The target is the ATP-dependent Clp protease adapter protein ClpS from Oscillatoriales: MSVETIEKRSTVRKIAPRYRVLLHNDDFNSMEYVVQTLMHTVPSLTQPQAVNIMMEAHTNGLAVVIICAQEHAEFYSETLNNHGLISTIEPDE

The starting antibody Fv, numbered sequentially along its heavy (H:) and light (L:) chains: VH: EVQLVESGGGLVQPGGSLRLSCAASGFDFSMYSMNWVRQAPGKGLEWVSYINSVTGEIYYADSVKGRFTISRDNAKNSLYLQMNSLRAEDTAVYYCARDHILHPKLPSEDNDGYWGQGTLVTVSS VL: DIVMTQSPLSLPVTPGEPASISCRSSQSLLDGNGYNYLDWYLQKPGQSPQLLIYLASYRLSGVPDRFSGSGSGTDFTLKISRVEAEDVGVYYCMQSYDLFTFGQGTRLEIK

Co-folded model of the target and the binder:
């Protein structure tokens, strides 16, 4: 398939679909570890943002970590899981 | 009691240098990201620099990039700002400020943002 | 670079009357969890700035309930239901979504 062929399929003029990186609650990791792991994995997160994400997951069972392109979302989620957190991704609608 | 005490301000000629210090007490300094914020006489607040507590990443406002260096020494509970190539527009009160880490469902003690009293830097010939 | 714009820049108020301060950002401060990274500070004469409202609408402990924050995305408002003499000073909004940027400040004065 040529590069030119992929362009005709959508209203998106090469705007990549966005994905949500989700953090799920767990009872094993300390709040400090979760915050540190979020900040190391997603460098754009500030400490207040990482604390807020951790608290949201803790209180509501689920939090959005970041919304980004699919490849980055897959990387962040895989990295979070590799560090013992529970993470999934889904399309941002 | 949370305390942040800035020092090192003074009068300096354009092109000169000063080193500001901020002594922290009453909280676990290593756990908090820290900022320098300045305020020119009669003017508004301007963020200057930030150092991340976890990653150690450092950011500067464009107006000071290449001239100012933020650093911290967690063993001494101290934050620093090395200011080089000073200009008249750098004249300001410089505040040391701790990030808040507040959430509606998190106890707010020891998580509040806090600002020191500031130290005056005057750049004048 | 997120630009923060406050209005009005000067706000004379009769004691006991309400006051309203607007803050607008050049891009959305809303995260994926529904929180807006917008804080309100008050700098009283001769003092360091003090936090009043965090995450757009949450009052810091000890802040009187006559202060309220509202808004979402790019448009935010701080309201004081009945201004008291001790409320005099300069009010700043600050975004913490991407680094930090202050608005220009709103000077609240008793007339």
């Amino acid at each position: 398939m040529s590069v030119e062929t992929i362009e005709k399929r959508s209203t998106v003029r090469k705007i990549a679909p966005r994905y949500r990186v989700l953090l799920h609650n767990d009872d094993f990791n300390s709040m400090e570890y979760v915050v540190q792991t979020l900040m190391h994995t997603v460098p754009s997160l500030t400490q207040p943002q990482a604390v807020n994400i951790m608290m949201e997951a803790h209180t509501n069972g689920l939090a959005v970590v970041i919304i980004c392109a699919q490849e980055h979302a897959e990387f962040y989620s895989e990295t979070l899981n590799n560090h013992g957190l529970i993470s999934t991704i889904e399309p941002d609608e | 009691e949370v305390q942040l005490v800035e020092s090192g301000g003074g009068l300096v000629q354009p092109g000169g240098s000063l080193r500001l210090s901020c002594a922290a007490s009453g909280f676990d300094f290593s756990m908090y990201s820290m900022n320098w914020v300045r305020q020119a006489p009669g003017k508004g607040l301007e963020w200057v620099s930030y150092i991340n507590s976890v990653t150690g990443e450092i950011y500067y406002a464009d107006s000071v990039k290449g001239r100012f260096t933020i650093s911290r020494d967690n063993a001494k509970n101290s934050l620093y700002l090395q200011m080089n190539s000073l200009r008249a527009e750098d004249t300001a009160v410089y505040y040391c400020a701790r990030d808040h880490i507040l959430h509606p469902k998190l106890p707010s003690e020891d998580n509040d943002g806090y600002w020191g009293q500031g130290t005056l830097v005057t750049v004048s010939s | 670079d997120i630009v923060m714009t406050q209005s009005p820049l000067s706000l004379p108020v009769t004691p006991g009357e309400p006051a309203s301060i607007s803050c607008r950002s050049s891009q959305s401060l809303l995260d994926g969890n529904g929180y807006n990274y917008l804080d309100w500070y008050l700098q009283k004469p001769g003092q360091s700035p003090q936090l009043l409202i965090y995450l757009a609408s949450y009052r810091l402990s000890g802040v009187p309930d006559r202060f309220s924050g509202s808004g979402s995305g790019t448009d935010f408002t701080l309201k004081i239901s009945r201004v008291e003499a001790e409320d005099v000073g300069v009010y700043y909004c600050m975004q913490s979504y991407d680094l930090f940027t202050f608005g220009q400040g709103t000077r609240l004065e008793i007339k």

All structures and effects on binding here are computed, not measured.

## Variant 1: L:Asn33 to Phe, L:Ser96 to Ala

L:Asn33 in CDR-L1 lies against target Glu56, Ala63 and Val64, hydrogen-bonding to the Val64 backbone. L:Ser96 in CDR-L3 grazes target Gln49. The variant is predicted to lower affinity and is dropped. It has no reliable pose. Phe cannot make Asn's hydrogen bond, a plausible cost, but neither mutation is isolated.

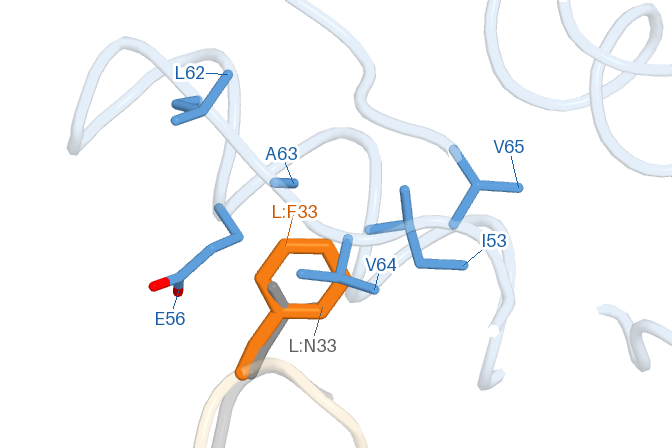
L:Asn33 to Phe overlaid on the parent's pose near target Glu56, Ala63 and Val64, with the old side chain gray, the new orange and the target blue. Here and below, any dashes link polar atoms that lie close in one sampled model; some don't hold up in repeat predictions, and the text doesn't count them.

## Variant 2: H:Asp99 to Tyr

H:Asp99 in CDR-H3 brushes target Pro48. In silico, Tyr should raise affinity, and this variant becomes the parent. The ring makes no stable target contact, so its effect is probably indirect. H:Ser33 now nestles against target Gln47, and H:Tyr50 meets Thr46 and hydrogen-bonds to the Gln47 backbone, while H:Ser53 loses its bond to Gln47.

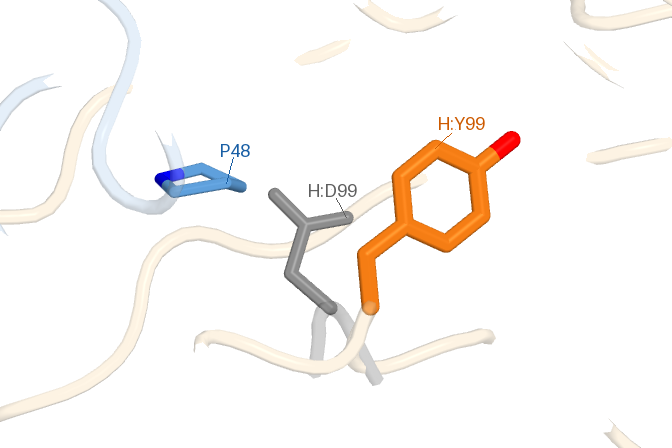
H:Asp99 to Tyr beside target Pro48.

## Variant 3: H:Tyr32 to His

H:Tyr32 in CDR-H1 only skims target Gln47. His yields a binder predicted to be about equivalent, so the parent stays. The contact remains marginal, which probably explains why either ring serves.

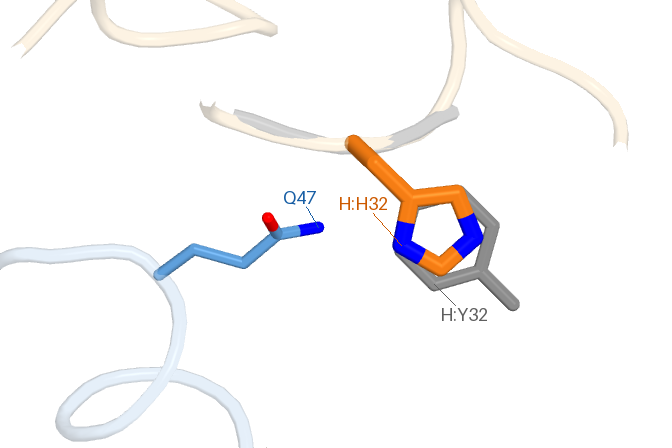
H:Tyr32 to His beside target Gln47.

## Variant 4: L:Asp31 to Phe, L:Tyr35 to Phe

In CDR-L1, L:Asp31 grazes target Asn52, while L:Tyr35 rests against Asn52 and Glu56 and hydrogen-bonds to Glu56. With both mutations, predicted binding weakens sharply, and the pair is discarded. No dependable pose emerges. Both mutations remove polar groups facing a polar helix, and either could be responsible.

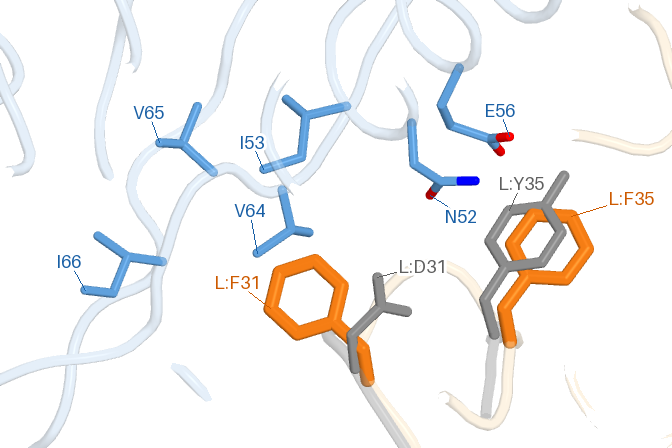
L:Asp31 to Phe and L:Tyr35 to Phe overlaid on the parent's pose near target Asn52 and Glu56.

## Variant 5: H:Asn52 to Glu, L:Tyr37 to Gln

H:Asn52 in CDR-H2 lightly touches target Met39 and Leu45. L:Tyr37 in CDR-L1 lies against target Gln49 and Asn52, hydrogen-bonding to the latter. Versus the parent, the variant is expected to bind far worse and is dropped. H:Glu52 presses against Met39, while L:Gln37 scarcely reaches Gln49. Placing a charge by a nonpolar side chain and losing the ring's contacts may both hurt.

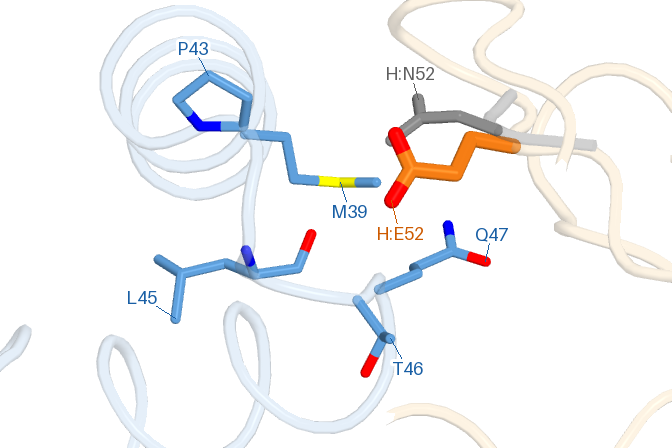
H:Asn52 to Glu near target Met39 and Leu45.

## Variant 6: L:Ser96 to Gly

L:Ser96 makes only slight contact with target Gln49. Once Gly is introduced, the modelled interaction strengthens greatly, giving a new parent. The contact stays slight and does not explain the gain. Gly may relieve crowding or allow CDR-L3 a more favorable backbone shape.

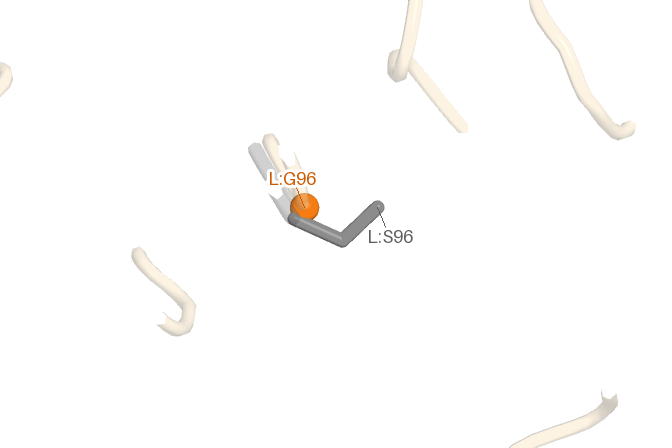
L:Ser96 to Gly, with no target residue near enough to draw.

## Variant 7: H:Val54 to Phe, H:Lys105 to Ala

H:Val54 in CDR-H2 sits against target Gln36, Met39 and His40, and H:Lys105 in CDR-H3 leans on target Thr59. The variant is predicted to lower affinity greatly and is not kept. Its pose is uncertain. Added bulk at H:54 or the lost reach to Thr59 could be the cause; this pair alone cannot tell us.

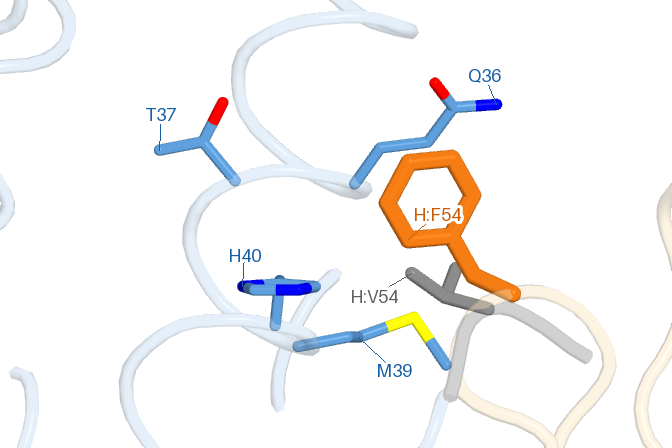
H:Val54 to Phe overlaid on the parent's pose near target Gln36, Met39 and His40.

## Variant 8: H:Ile101 to Met, L:Tyr35 to Arg

H:Ile101 in CDR-H3 contacts target Gln47, Pro48 and Val51, while L:Tyr35 touches Asn52 and hydrogen-bonds to Glu56. In silico, the pair should raise affinity, and both mutations are carried forward. Flexible, nonpolar Met keeps Ile's partners, and Arg forms a salt bridge with Glu56. H:Ser33 gains a hydrogen bond to Gln47, while L:Tyr37 loses its bond to Asn52. Charge pairing is an attractive explanation, but Met may also contribute.

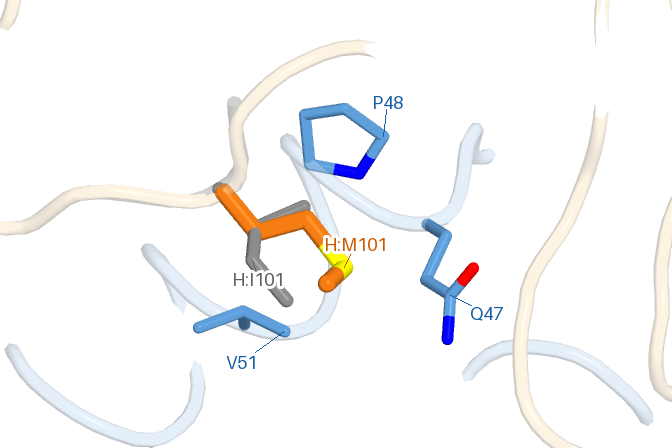
H:Ile101 to Met against target Gln47, Pro48 and Val51.

## Variant 9: L:Gly96 to Thr

L:Gly96 lies just within reach of target Gln49. Thr yields a far looser binder in the prediction, so Gly stays. The new side chain merely brushes Thr46 and Gln49. Since Gly outperforms both Ser and Thr, this position probably needs space or backbone freedom.

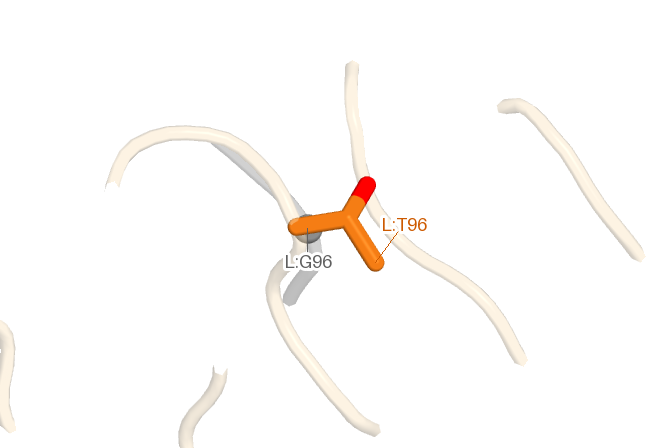
L:Gly96 to Thr, with no target residue near enough to draw.

## Variant 10: H:Thr55 to Ile, L:Asn33 to Ser

H:Thr55 in CDR-H2 touches target His40, and L:Asn33 hydrogen-bonds to the Val64 backbone beside Glu56 and Ala63. With these mutations, computed binding weakens sharply, and the parent stands. No pose is trustworthy. Ser may be too short for that bond. Both variants replacing L:Asn33 fare worse, though each carries a second mutation.

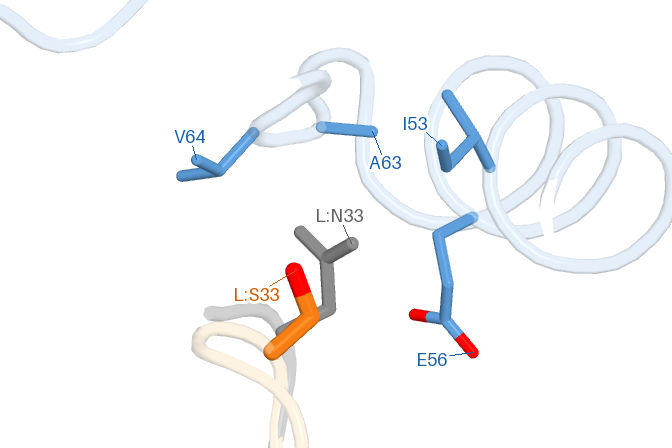
L:Asn33 to Ser near target Glu56, Ala63 and Val64.

## Variant 11: H:Val54 to Phe

H:Val54 still contacts target Gln36, Met39 and His40. Versus the parent, Phe is expected to bind about equally well, so Val stays. The ring keeps Gln36 and Met39 but gives up His40, and H:Ser53 regains its bond to Gln47. This tolerance points toward H:Lys105 to Ala as the problem in variant 7, although the parent has since changed.

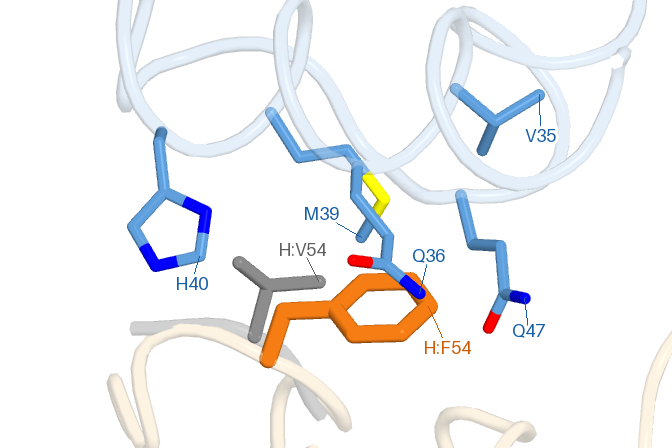
H:Val54 to Phe near target Gln36, Met39 and His40.

## Variant 12: H:Ser53 to Arg

H:Ser53 in CDR-H2 grazes target Met39 and Gln47. Once Arg is introduced, the modelled interaction weakens greatly, and the mutation is rejected. The complex has no convincing pose. A long, charged side chain may not fit so close to these helices.

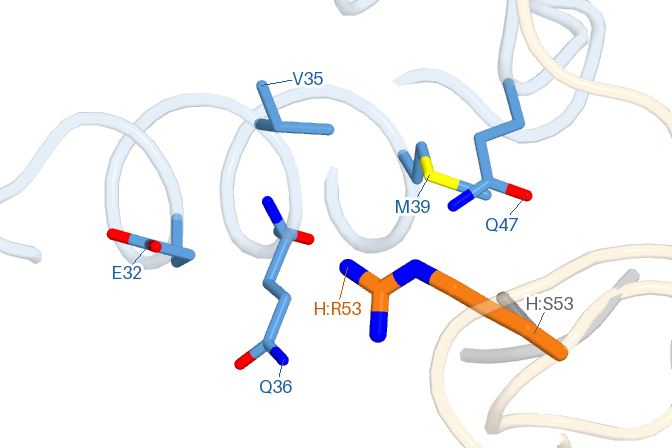
H:Ser53 to Arg overlaid on the parent's pose near target Met39 and Gln47.

## Variant 13: H:Ser53 to Ala

The same Ser, lightly touching Met39 and Gln47, now loses its hydroxyl. The variant is predicted to roughly preserve affinity, and the parent is retained. Ala still skims Gln47. Taken with Arg, this suggests that being small and uncharged matters more here than hydrogen bonding.

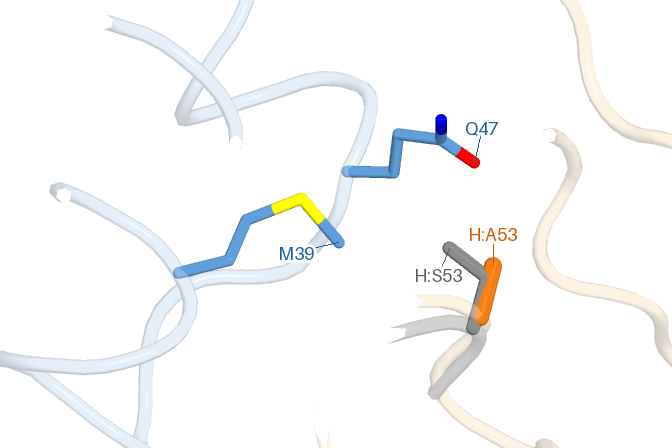
H:Ser53 to Ala near target Met39 and Gln47.

## Variant 14: H:Met101 to Tyr, H:Leu106 to Met

In CDR-H3, H:Met101 covers target Gln47, Pro48 and Val51, and H:Leu106 meets target Met55. In silico, the pair should lower affinity substantially, so it is dropped. Yet both positions keep their partners, and Tyr adds a hydrogen bond to Gln47. The contacts do not explain the loss, though a rigid ring may fit less comfortably than Ile or Met.

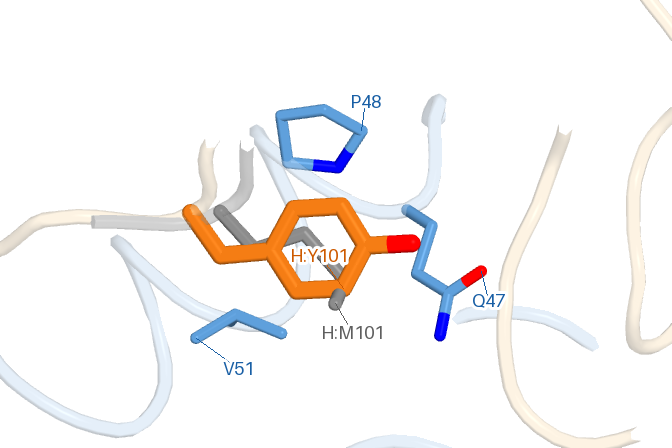
H:Met101 to Tyr against target Gln47, Pro48 and Val51.

## Variant 15: H:Leu106 to Phe, L:Gly32 to Thr

H:Leu106 rests against target Met55, and L:Gly32 in CDR-L1 brushes target Val64. The pair yields a much looser predicted binder and is discarded. Its pose cannot be established. Phe may crowd Met55, or Thr may distort the loop carrying L:Asn33.

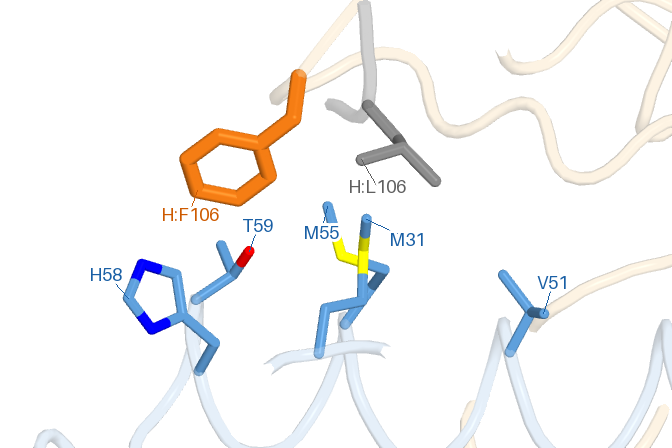
H:Leu106 to Phe near target Met55 and Thr59.

## Variant 16: H:His103 to Gln, H:Lys105 to Ala

H:His103 in CDR-H3 lies against target Asn52 and Met55 and hydrogen-bonds to Glu56, while H:Lys105 reaches Thr59. With both mutations, predicted binding weakens sharply, and the parent remains. There is no reliable pose. Suspicion again falls on shortening H:Lys105, but losing the His ring could matter as much.

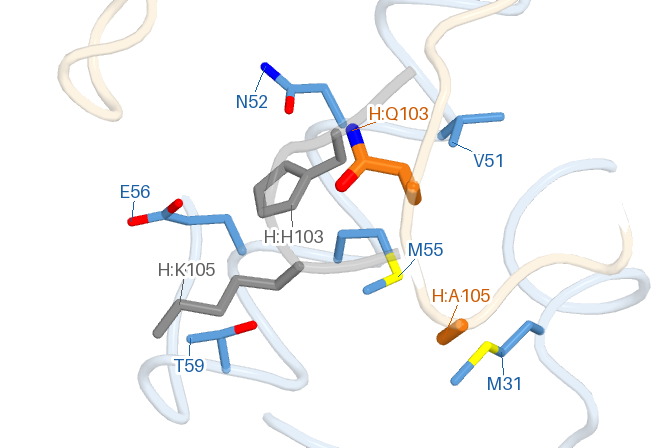
H:His103 to Gln and H:Lys105 to Ala near target Asn52, Met55, Glu56 and Thr59.

## Variant 17: L:Phe100 to Ala

L:Phe100 in CDR-L3 contacts target Thr46. Versus the parent, Ala is expected to bind far worse, so Phe stays. Ala makes no lasting target contact. H:Tyr50 loses Thr46 and its Gln47 backbone bond, and H:Ser33 loses its close fit with Gln47. New contacts from H:Tyr99 and L:Tyr37 to Pro48, and from L:Leu55 to Asn52, do not compensate. The ring probably helps seat this whole region.

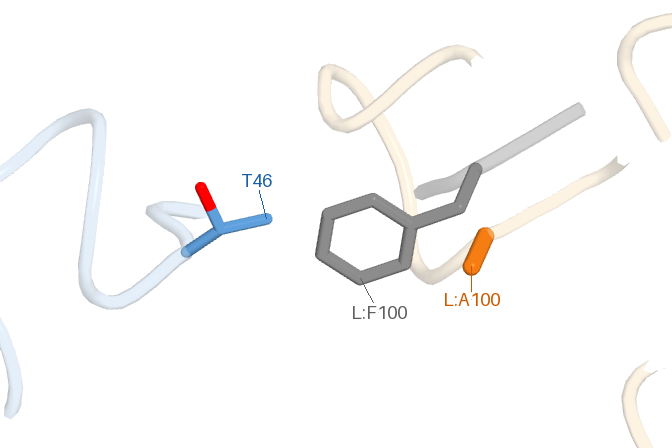
L:Phe100 to Ala beside target Thr46.

## Variant 18: L:Gly32 to Arg

L:Gly32 only skims target Val64. Once Arg is introduced, the modelled interaction weakens greatly, and Gly is retained. Arg contacts Val64 and Ile67 and forms a salt bridge with Asp92, but also approaches target Arg20, and H:Tyr59 loses its bond to the Pro43 backbone. Repulsion may contribute, while a need for Gly in this loop would also fit the Thr in variant 15.

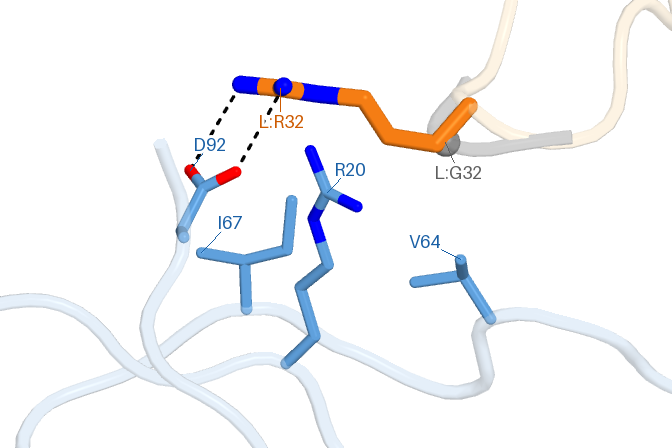
L:Gly32 to Arg among target Arg20, Val64, Ile67 and Asp92.

## What ClpS wants from a binder

The best design is variant 8, combining H:Asp99 to Tyr, L:Ser96 to Gly, H:Ile101 to Met and L:Tyr35 to Arg. It is predicted, with a confident interface, to bind far better than the start: VH: EVQLVESGGGLVQPGGSLRLSCAASGFDFSMYSMNWVRQAPGKGLEWVSYINSVTGEIYYADSVKGRFTISRDNAKNSLYLQMNSLRAEDTAVYYCARYHMLHPKLPSEDNDGYWGQGTLVTVSS VL: DIVMTQSPLSLPVTPGEPASISCRSSQSLLDGNGRNYLDWYLQKPGQSPQLLIYLASYRLSGVPDRFSGSGSGTDFTLKISRVEAEDVGVYYCMQGYDLFTFGQGTRLEIK

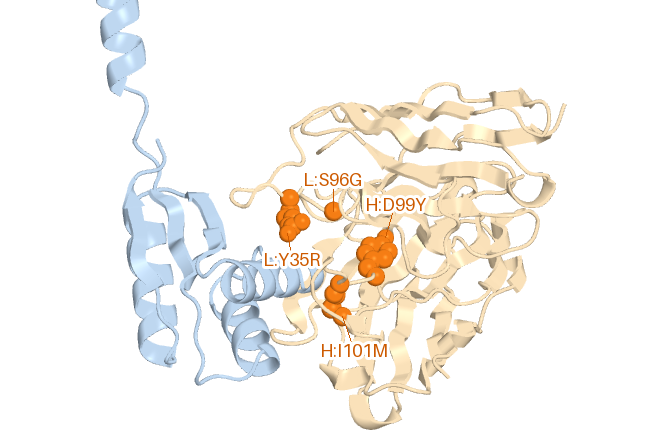
The final complex, with the target pale blue, the binder pale orange and the mutated side chains as orange spheres.

The predictions favor a binder centered on target Thr46 and the helix from Gln47 to Thr59. Around Thr46 and Gln47, they favor aromatic rings at H:Tyr50 and L:Phe100 and hydrogen bonds from H:Ser33 and H:Tyr50, with Tyr at H:99 apparently helping indirectly. The best design covers Pro48, Val51 and Met55 with nonpolar H:Met101 and H:Leu106, meets Gln49 and Asn52 with L:Tyr37, and offers Glu56 a positive charge at L:Arg35 and a hydrogen bond from H:His103. At the edges, L:Asn33 bonds to the Val64 backbone and H:Lys105 reaches Thr59. Support for these choices beyond H:99 and L:100 comes from modelled contacts or paired mutations, so it is less certain.

The predictions also favor Gly at L:96 and L:32 and a small residue at H:53, while tolerating His at H:32 and Phe at H:54. They disfavor bulk at those small positions, removal of the L:Phe100 ring, and a new salt bridge that brings a like charge close.